# Nanobody Substitutions Against an ArsR Family Transcriptional Regulator

The target is an ArsR family transcriptional regulator from the Terrabacteria group, possibly a single domain of it.

Target sequence: MNEKELTSSFKALSCETRRKIIYLLKSKCLCAGDIAKHFELTGATISHHLKVLAEGNLITSKKVGLEIYYSLNIEKYNVLSRWFQFLNDIENFKEKGIK

Starting nanobody, the first working design: QVQLQESGGGLVQAGGSLRLSCAASGNISSIIATGWYRQAPGKEREFVASISSGGHTSYADSVKGRFTISRDNAKNTVYLQMNSLKPEDTAVYYCAVLLQSDMFSDDDFTYWGQGTQVTVSS

In silico complex, binder last:
Amino acid sequence: MNEKELTSSFKALSCETRRKIIYLLKSKCLCAGDIAKHFELTGATISHHLKVLAEGNLITSKKVGLEIYYSLNIEKYNVLSRWFQFLNDIENFKEKGIK
Amino acid sequence: QVQLQESGGGLVQAGGSLRLSCAASGNISSIIATGWYRQAPGKEREFVASISSGGHTSYADSVKGRFTISRDNAKNTVYLQMNSLKPEDTAVYYCAVLLQSDMFSDDDFTYWGQGTQVTVSS
Repeated sequence: MNEKELTSSFKALSCETRRKIIYLLKSKCLCAGDIAKHFELTGATISHHLKVLAEGNLITSKKVGLEIYYSLNIEKYNVLSRWFQFLNDIENFKEKGIK
Repeated sequence: QVQLQESGGGLVQAGGSLRLSCAASGNISSIIATGWYRQAPGKEREFVASISSGGHTSYADSVKGRFTISRDNAKNTVYLQMNSLKPEDTAVYYCAVLLQSDMFSDDDFTYWGQGTQVTVSS
């Protein structure tokens, strides 16, 4: 796992608004206009958040007509989950001598 | 799968109006956007308008203010209301849908209707 990629993913996740965008995209594909309806924020601000999410590889996009549609990049979340599990897994490779 | 049925085309005088319909059947819950495209003889197919499942609409500059896209969820039908028609609007009009599965496809839309002719005379 590349440290630069990891940093970008954590940067993207560090913002409450971006996490709420992720929640909106659970099992859905939405365009920026649909996403913006759920926030009292400008279209430019929403576009910035989507850019940061894309840079973190947390969402994927497809341009259709004049609109860009977004969905979660599910594989990235699996990678991050495995990374947290790696940190949490502590194996004792030494035989314990108990006295 | 999704099937699309277009209707509402025809011959109309300049300044007139038409309403196109695109009725969808099949697995319509997977539709995330519906679009209208048009193709005049000897020209490439061009984008006209789209509506997302969330209701967000988008229009080509050449039709803004004259055309309105809308959706009737009860009938699973998307409409294109075309007002103030011009001879330049003469084309075969196609509806198309984007499915959730298409987010990883190279094509803009996966399913297209057969087309309906719109002819605007002077």

Every structure and every binding effect below is a computational prediction, and no experimental measurement was used. Residues are numbered sequentially along each chain.

## Trial 1

Problem: The trial makes S50Y/H56N/M103I. In the binder's second CDR, Ser50 only grazes target Glu67, while His56 packs against Cys31, Gly33 and Glu67 and hydrogen-bonds to Glu67. In the third CDR, Met103 packs against Cys29, Ser61, Lys62, Tyr69 and Tyr70. Could you give your best estimate of whether S50Y/H56N/M103I strengthens, weakens or preserves binding to the target?

Solution: It weakens predicted binding, by a large margin, so the starting nanobody remains the working design. The model finds no placement it trusts, so the contacts of Tyr50, Asn56 and Ile103 cannot be read. One inference is that isoleucine, shorter and branched, fills Met103's place among the tyrosines less well, but the three substitutions cannot be separated.

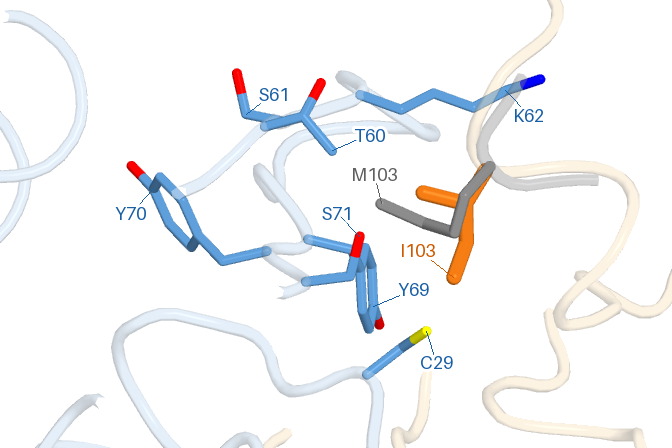
M103I laid onto the earlier design's pose, with the old side chain gray, the new one orange and target residues, including Cys29, Lys62, Tyr69 and Tyr70, blue. Each close-up shows one of several predicted models, with close polar atoms joined by dashes; only those that persist from model to model count as bonds in the text.

## Trial 2

Problem: The trial makes Q100E/M103F, both in the third CDR. Gln100 packs on target Cys29, and Met103 has the broad contact described above. If we swap in the Q100E/M103F variant, does the binder hold onto the target any differently?

Solution: Yes, it is predicted to hold on better, and both substitutions enter the working design. Phe103 keeps all of Met103's contacts, adds Ser71, and gains a hydrogen bond from its own backbone to Lys62. Glu100 touches Ser27, Lys28 and Cys29 only lightly. There are costs elsewhere: Ser58 loses its hydrogen bond to Glu67, Leu98 its packing on Tyr69, and Asp102 its backbone bond to Lys62. The likely reason for the gain is that an aromatic ring suits a surface containing Tyr69 and Tyr70, though the pair was tested together.

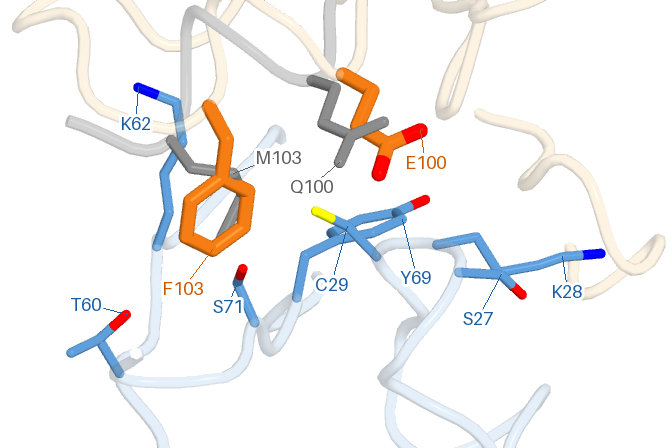
M103F and Q100E, with target residues including Cys29, Lys62, Tyr69 and Ser71.

## Trial 3

Problem: The trial makes H56S/T57Y/S105N. His56 still packs on target Cys31, Gly33 and Glu67 and hydrogen-bonds to Glu67. Its neighbor Thr57 has no steady contact, and Ser105, in the third CDR, bonds to Lys62 through its backbone. Would H56S/T57Y/S105N disrupt binding to the target?

Solution: Yes, binding is predicted to be weaker, and the working design stays as it was. Ser56 turns to Asp34, bonding to it through both backbone and side chain, and still packs on Gly33, but it loses Cys31 and Glu67. Tyr57 only brushes Glu67, and Asn105 keeps the backbone bond. Asp102 regains its backbone bond to Lys62, while Leu98 stops packing on that lysine. Serine is probably too small to cover what histidine covers, though the other substitutions may contribute.

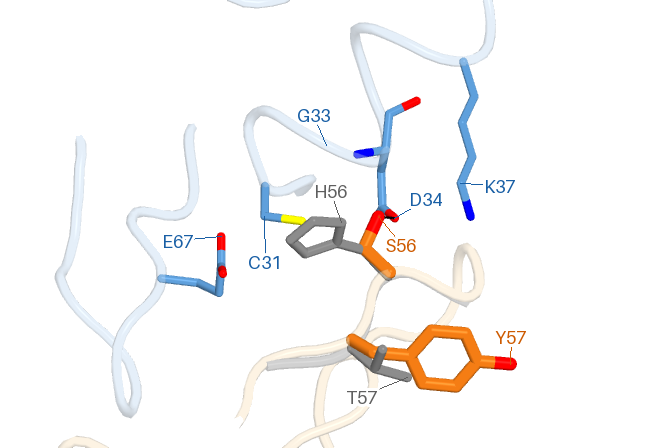
H56S and T57Y, with target residues including Gly33, Asp34 and Glu67.

## Trial 4

Problem: The trial makes I32V/L98G/F103M. Ile32, in the first CDR, packs on target Cys29. Leu98, at the start of the third CDR, packs on Lys62 and Val64. Phe103 spans Cys29, Ser61, Lys62, Tyr69, Tyr70 and Ser71. Could you estimate whether I32V/L98G/F103M strengthens, weakens or preserves binding?

Solution: It weakens binding, by this prediction, and severely. The working design is unchanged. No dependable pose emerges, so nothing can be said about where Val32, Gly98 and Met103 land. All three substitutions shrink or remove nonpolar side chains that pack on the target, which is a plausible reason for the loss, but no single one can be blamed.

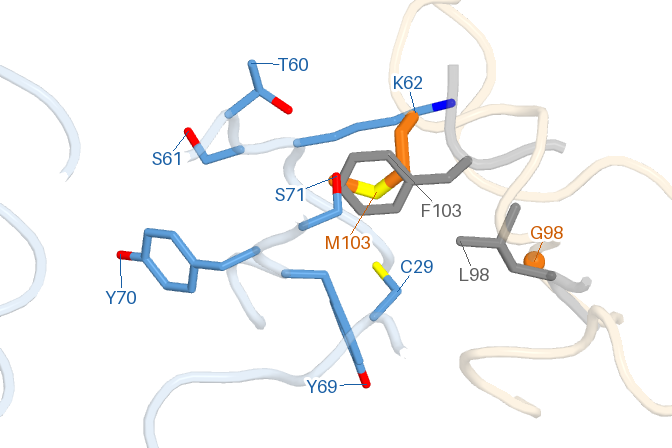
F103M and L98G, with target residues including Cys29, Lys62, Tyr69 and Tyr70.

## Trial 5

Problem: The trial makes D107E/D108P, late in the third CDR. Asp107 hydrogen-bonds to target Lys62 through its backbone, and Asp108 packs on Val64. If we swap in D107E/D108P, does the binder hold on any differently?

Solution: Yes, the hold is predicted to be better, and both substitutions are carried forward. Glu107 keeps the backbone bond to Lys62. Pro108 lies only lightly against Lys62, Lys63 and Val64. Replacing a charged side chain with a nonpolar one beside Val64 may help, but the direct contact is no richer than before, so the contacts do not fully explain the gain.

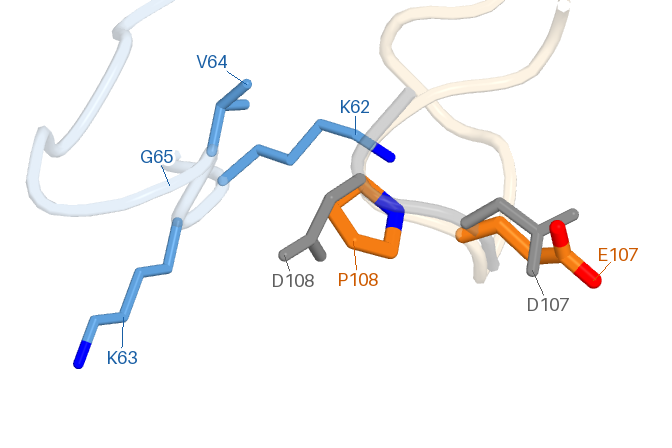
D108P and D107E, with target residues Lys62, Lys63, Val64 and Gly65.

## Trial 6

Problem: The trial makes A33V/S101E/F104D. Ala33, in the first CDR, packs on target Tyr69. In the third CDR, Ser101 has no steady contact and Phe104 packs on Thr60. Would A33V/S101E/F104D disrupt binding to the target?

Solution: No, it is predicted to enhance binding, and all three substitutions join the working design. Val33 packs on Val64 as well as Tyr69. Glu101 and Asp104 make no steady contact, so Phe104's packing on Thr60 is gone. Asp102 regains its backbone bond to Lys62, while Leu98 loses Val64 and Phe103 loses Thr60. The clearest likely benefit is valine's larger nonpolar surface, but the variant does not isolate it.

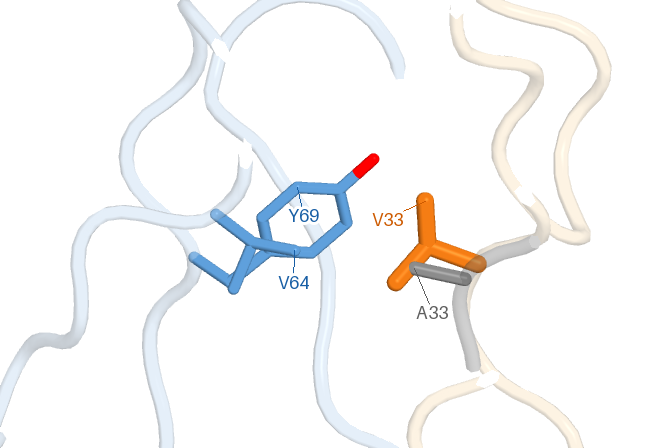
A33V, with target residues Val64 and Tyr69.

## Trial 7

Problem: The trial makes H56Y/S105A. His56 packs on target Cys31, Gly33 and Glu67 and hydrogen-bonds to Glu67. Ser105 now bonds to Lys62 through both its backbone and its side chain. Could you estimate whether H56Y/S105A strengthens, weakens or preserves binding?

Solution: It preserves binding, by this prediction; the two designs come out about level. With no clear gain, the working design keeps His56 and Ser105. Tyr56 packs on the same three residues without the bond to Glu67, and Ala105 keeps only the backbone bond. Tyrosine's large ring probably makes up for the lost polar contact, although the pairing leaves this uncertain.

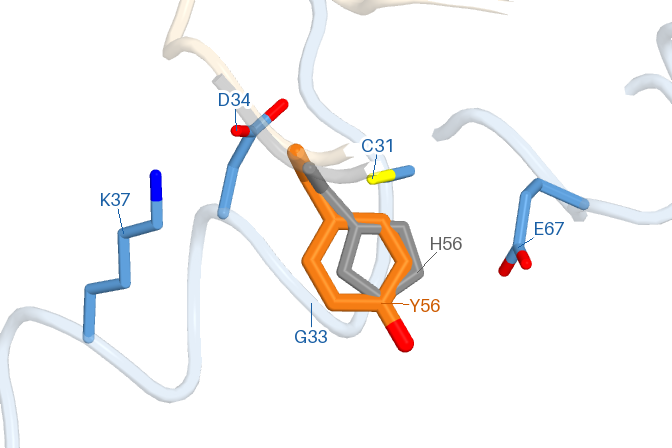
H56Y, with target residues including Cys31, Gly33 and Glu67.

## Trial 8

Problem: The trial makes G54N/L98Y/F103E. Gly54, in the second CDR, hydrogen-bonds to target Lys37 through its backbone. Leu98 packs on Lys62, and Phe103 still spans Cys29 through Ser71 and bonds to Lys62 through its backbone. If we swap in G54N/L98Y/F103E, is the hold any different?

Solution: Yes, the binder is predicted to lose much of its hold, and the working design stands. The model offers no reliable pose from which to read new contacts. Glu103 could in principle attract Lys62, but it also puts a charge where a nonpolar ring packed against two tyrosines, which is a likely problem. Asn54 and Tyr98 may matter too.

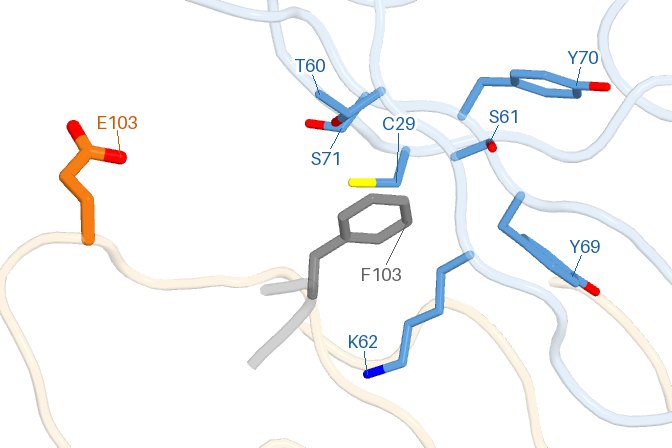
F103E laid onto the earlier design's pose, with target residues including Cys29, Lys62, Tyr69 and Tyr70.

## Trial 9

Problem: The trial makes S52I/G54Y/E100D. Ser52, in the second CDR, hydrogen-bonds to target Asp34 and packs on Tyr69. Gly54 bonds to Lys37 through its backbone, and Glu100 packs on Cys29. Would S52I/G54Y/E100D disrupt binding to the target?

Solution: Yes, the prediction is a large disruption, and none of the substitutions is kept. The new residues have no trustworthy placement. Isoleucine cannot hydrogen-bond to Asp34 through its side chain as serine does, so that loss is a reasonable suspect, but Tyr54 and Asp100 arrive at the same time.

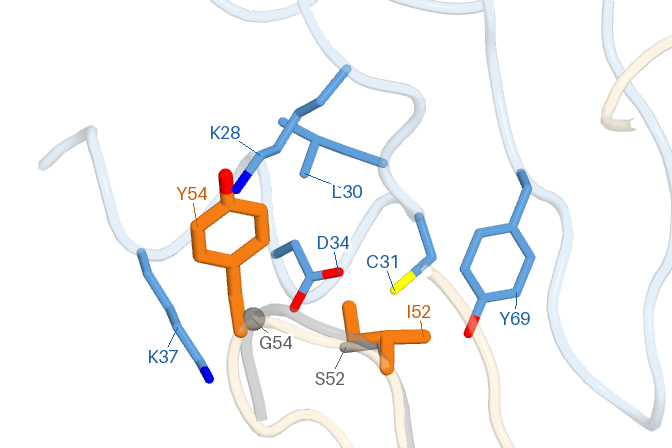
S52I and G54Y laid onto the earlier design's pose, with target residues including Asp34, Lys37 and Tyr69.

## Trial 10

Problem: The trial makes I28T/E100K/T110S. Ile28, in the first CDR, and Thr110, at the end of the third, have no steady contact with the target. Glu100 packs on target Cys29. Could you estimate whether I28T/E100K/T110S strengthens, weakens or preserves binding?

Solution: It strengthens predicted binding, and all three substitutions are carried forward. The side chain of Lys100 hydrogen-bonds to the backbone of Ser27, in place of glutamate's packing on Cys29. Thr28 and Ser110 still make no steady contact, and Ser105 loses its side-chain bond to Lys62. The new bond from the long lysine side chain is the likeliest visible reason, though it comes with two other changes.

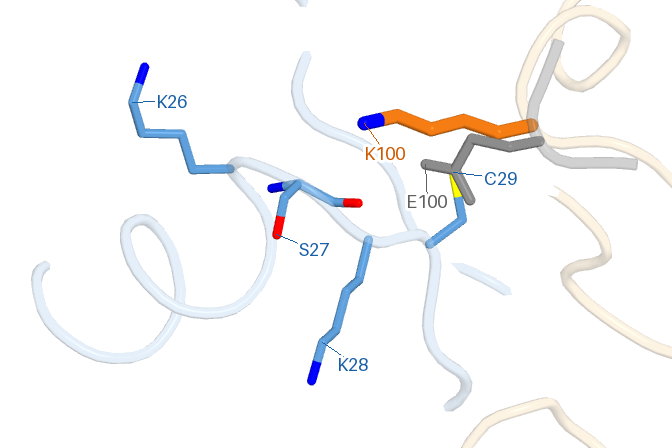
E100K, with target residues Lys26, Ser27, Lys28 and Cys29.

## Trial 11

Problem: The trial makes I32L/F103M. Ile32 now packs on both Cys29 and Tyr69 of the target, and Phe103 has its usual wide contact with Cys29, Ser61, Lys62, Tyr69, Tyr70 and Ser71. If we swap in I32L/F103M, does the binder hold on any differently?

Solution: Yes, it is predicted to lose hold badly, and the working design is unchanged. This time the contacts can be read. Met103 packs only on Ser61 and Lys62 and loses its backbone bond, while Leu32 keeps Cys29 but not Tyr69. His56 shifts its packing from Gly33 to Asp34, and Lys100 loses its bond to Ser27. A flexible methionine probably cannot replace the aromatic ring here, though Leu32 may share the blame.

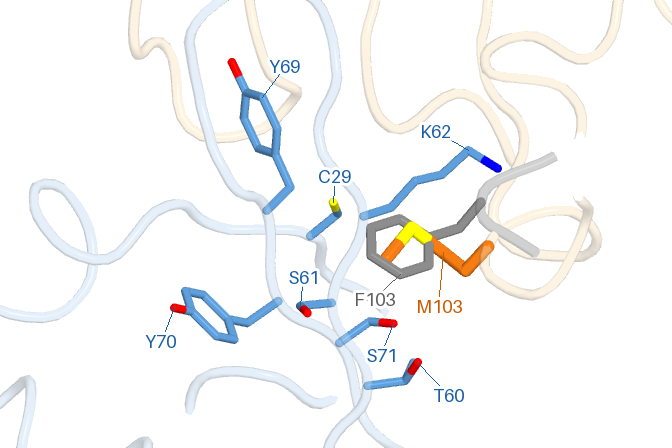
F103M, with target residues including Cys29, Lys62, Tyr69 and Tyr70.

## Trial 12

Problem: The trial makes S58G/F103Y. Ser58, just past the second CDR's main contacts, packs on target Glu67 and hydrogen-bonds to it. Phe103 is as before, and tyrosine differs from it by one hydroxyl group. Would S58G/F103Y disrupt binding to the target?

Solution: Yes, binding is predicted to be strongly disrupted, and the working design keeps Ser58 and Phe103. Yet Tyr103 retains every phenylalanine contact, adds Thr60, and its side chain hydrogen-bonds to the backbone of the strand residues around it. Gly58 barely reaches Glu67, and Lys100 packs on Ser27 instead of bonding to it. Glycine's missing side chain explains the loss at Glu67, but the contacts do not account for so large a drop.

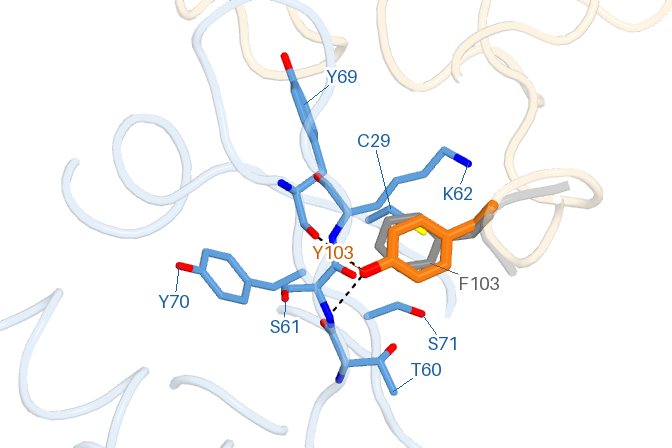
F103Y, with target residues including Thr60, Ser61, Lys62 and Tyr69.

## Trial 13

Problem: The trial makes I32K/F103W. Ile32 packs on target Cys29 and Tyr69, and Phe103 on the wider patch around Lys62 and the tyrosines. Could you estimate whether I32K/F103W strengthens, weakens or preserves binding?

Solution: It weakens binding, by this prediction, and heavily, so the working design remains. No confident arrangement is found for Lys32 or Trp103. A positive charge in place of a nonpolar side chain is a likely fault at position 32. Tryptophan is aromatic too, but bulkier, and its own effect cannot be told apart.

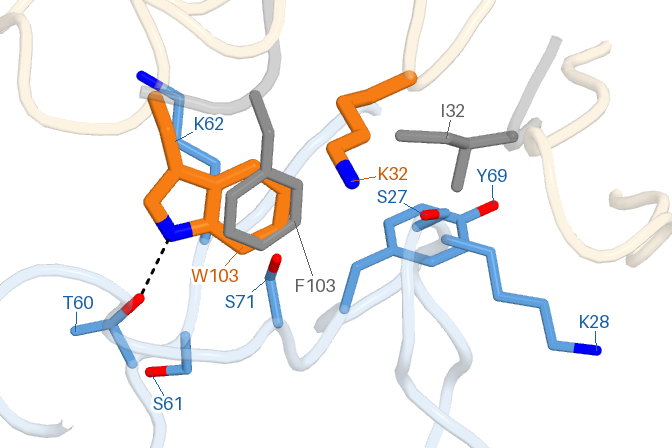
F103W and I32K, with target residues including Lys28, Lys62 and Tyr69.

## Trial 14

Problem: The trial makes S52G/G54P/P108A. Ser52 hydrogen-bonds to target Asp34 and packs on Tyr69, Gly54 bonds to Lys37 through its backbone, and Pro108 lightly touches Lys62 and Val64. If we swap in S52G/G54P/P108A, does the hold change?

Solution: Yes, the binder is predicted to lose hold, and the working design is kept. Gly52 merely grazes Tyr69. Pro54 packs on Leu30 and Asp34 but gives up the bond to Lys37. Ala108 touches what proline touched. Asp104 gains a bond to Thr60, while His56 loses its packing on Gly33 and its backbone bond to Asp34, and Lys100 loses Ser27. Glycine has no side chain to bond to Asp34, which probably contributes.

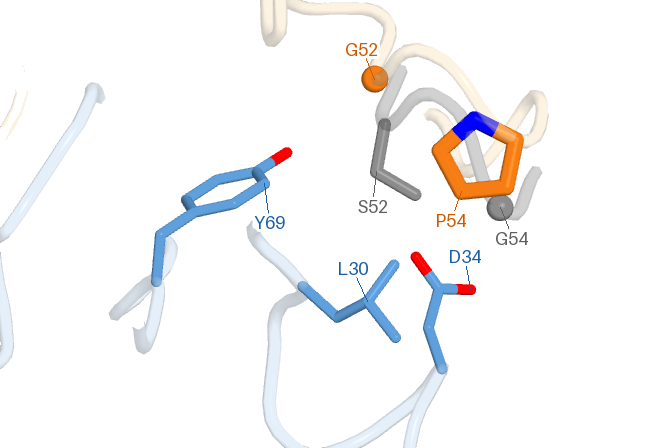
G54P and S52G, with target residues Leu30, Asp34 and Tyr69.

## Trial 15

Problem: The trial makes I32E/S52R. Ile32 packs on target Cys29 and Tyr69; Ser52 hydrogen-bonds to Asp34 and packs on Tyr69. Would I32E/S52R disrupt binding to the target?

Solution: Yes, a large disruption is predicted, and the working design does not change. Neither new side chain can be placed with confidence. Arginine's charge is opposite to that of Asp34, but any attraction does not rescue the pair. The likely trouble is two large or charged side chains where smaller, uncharged ones sat.

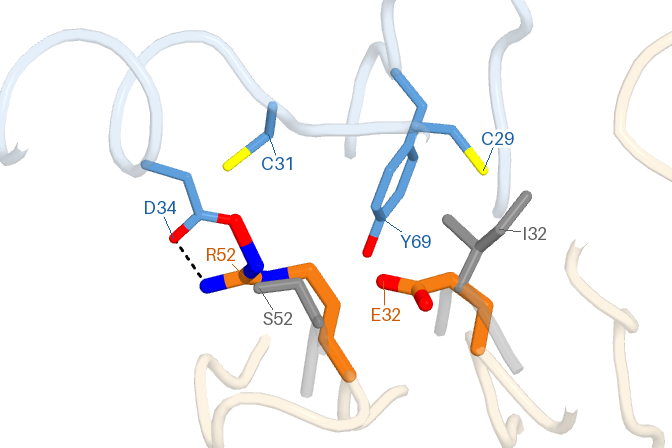
S52R and I32E, with target residues Cys29, Cys31, Asp34 and Tyr69.

## Trial 16

Problem: The trial makes I32M/S52K/F103Y. Ile32 and Ser52 have the contacts just described, and Phe103 packs from Cys29 to Ser71 and bonds to Lys62 through its backbone. Could you estimate whether I32M/S52K/F103Y strengthens, weakens or preserves binding?

Solution: It weakens predicted binding, again by a wide margin, and nothing is carried forward. The model commits to no pose, so the new contacts stay unknown. Lysine, like arginine, is long and positively charged, and probably fits poorly in place of the small serine, but Met32 and Tyr103 are equally open to suspicion.

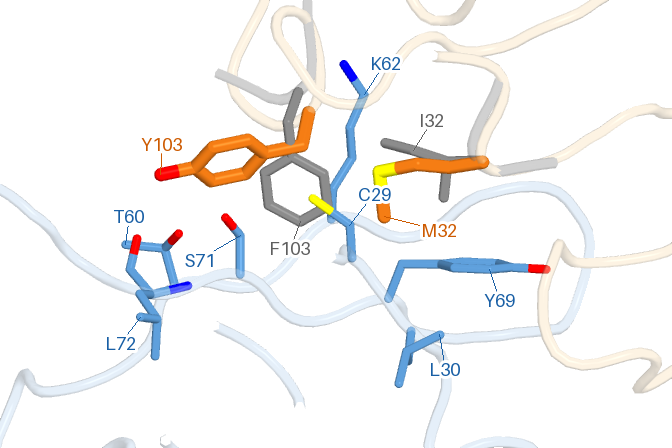
F103Y and I32M laid onto the earlier design's pose, with target residues including Cys29, Lys62 and Tyr69.

## Trial 17

Problem: The trial makes F103G/D104T/P108D. Phe103 holds the same broad patch. Asp104 barely meets target Thr60, and Pro108 lies lightly on Lys62 and Val64. If we swap in F103G/D104T/P108D, does the binder hold on any differently?

Solution: Yes, it is predicted to lose hold severely, and the working design stands. No reliable pose remains to show what Gly103, Thr104 and Asp108 do. Glycine removes the whole ring that packed on the target, the most obvious likely cause, although the other two substitutions are not ruled out.

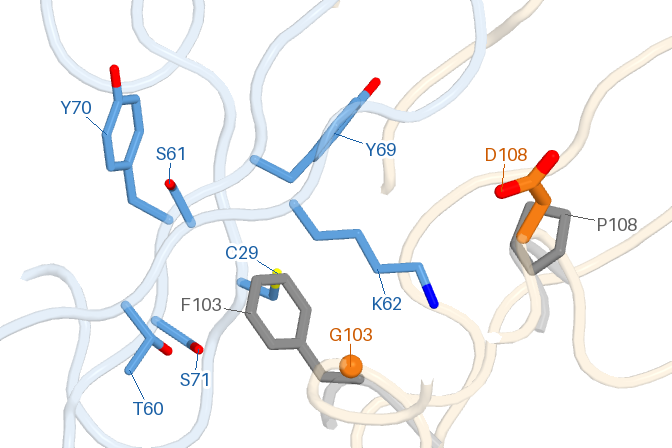
F103G and P108D, with target residues including Cys29, Lys62, Tyr69 and Tyr70.

## The best design and what the target wants

The best design is the one reached in Trial 10. It carries I28T/A33V/Q100K/S101E/M103F/F104D/D107E/D108P/T110S and is predicted to bind far better than the starting nanobody.

Best design: QVQLQESGGGLVQAGGSLRLSCAASGNTSSIIVTGWYRQAPGKEREFVASISSGGHTSYADSVKGRFTISRDNAKNTVYLQMNSLKPEDTAVYYCAVLLKEDFDSDEPFSYWGQGTQVTVSS

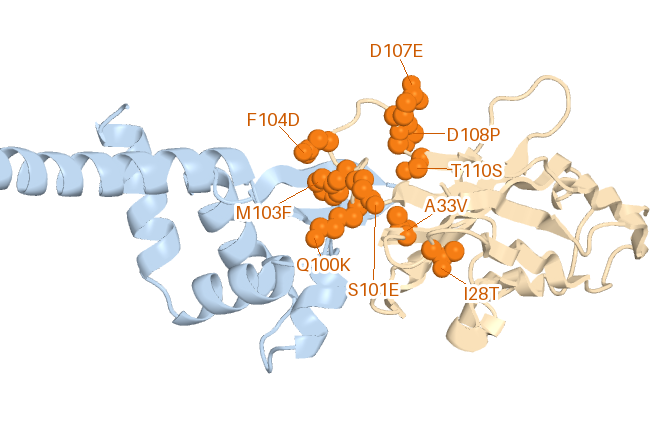
The whole final complex, with the target pale blue, the binder pale orange and the side chains that differ from the start shown as orange spheres.

The predictions favor a phenylalanine at binder position 103, packed on target Cys29, Ser61, Lys62, Tyr69, Tyr70 and Ser71. Methionine, tyrosine, tryptophan, glutamate and glycine all fare far worse in its place, though always alongside other substitutions. Being aromatic is therefore not clearly enough.

Around it, the favored side chains are nonpolar: isoleucine at 32 against Cys29 and Tyr69, valine at 33 against Val64 and Tyr69, and leucine at 98 against Lys62. Every replacement tried at 32, even a similar nonpolar one, belongs to a losing combination.

The second CDR wants small or polar residues. Ser52 reaches Asp34, Gly54 reaches Lys37 through its backbone, and Ser58 reaches Glu67. At 56, histidine covers Cys31, Gly33 and Glu67; tyrosine seems tolerable, while serine and asparagine appear in weaker variants.

At 100, a lysine that can bond to the backbone of Ser27 looks best. Backbone bonds from 102, 103, 105 and 107 to Lys62 complete the grip, and position 105 seems to tolerate alanine.

What the predictions advise against is charge at 32 or 103, bulky or charged side chains at 52, and glycine at 52, 58, 98 or 103. Because substitutions were always tested in groups, each of these lessons is a sound first guess rather than a settled rule.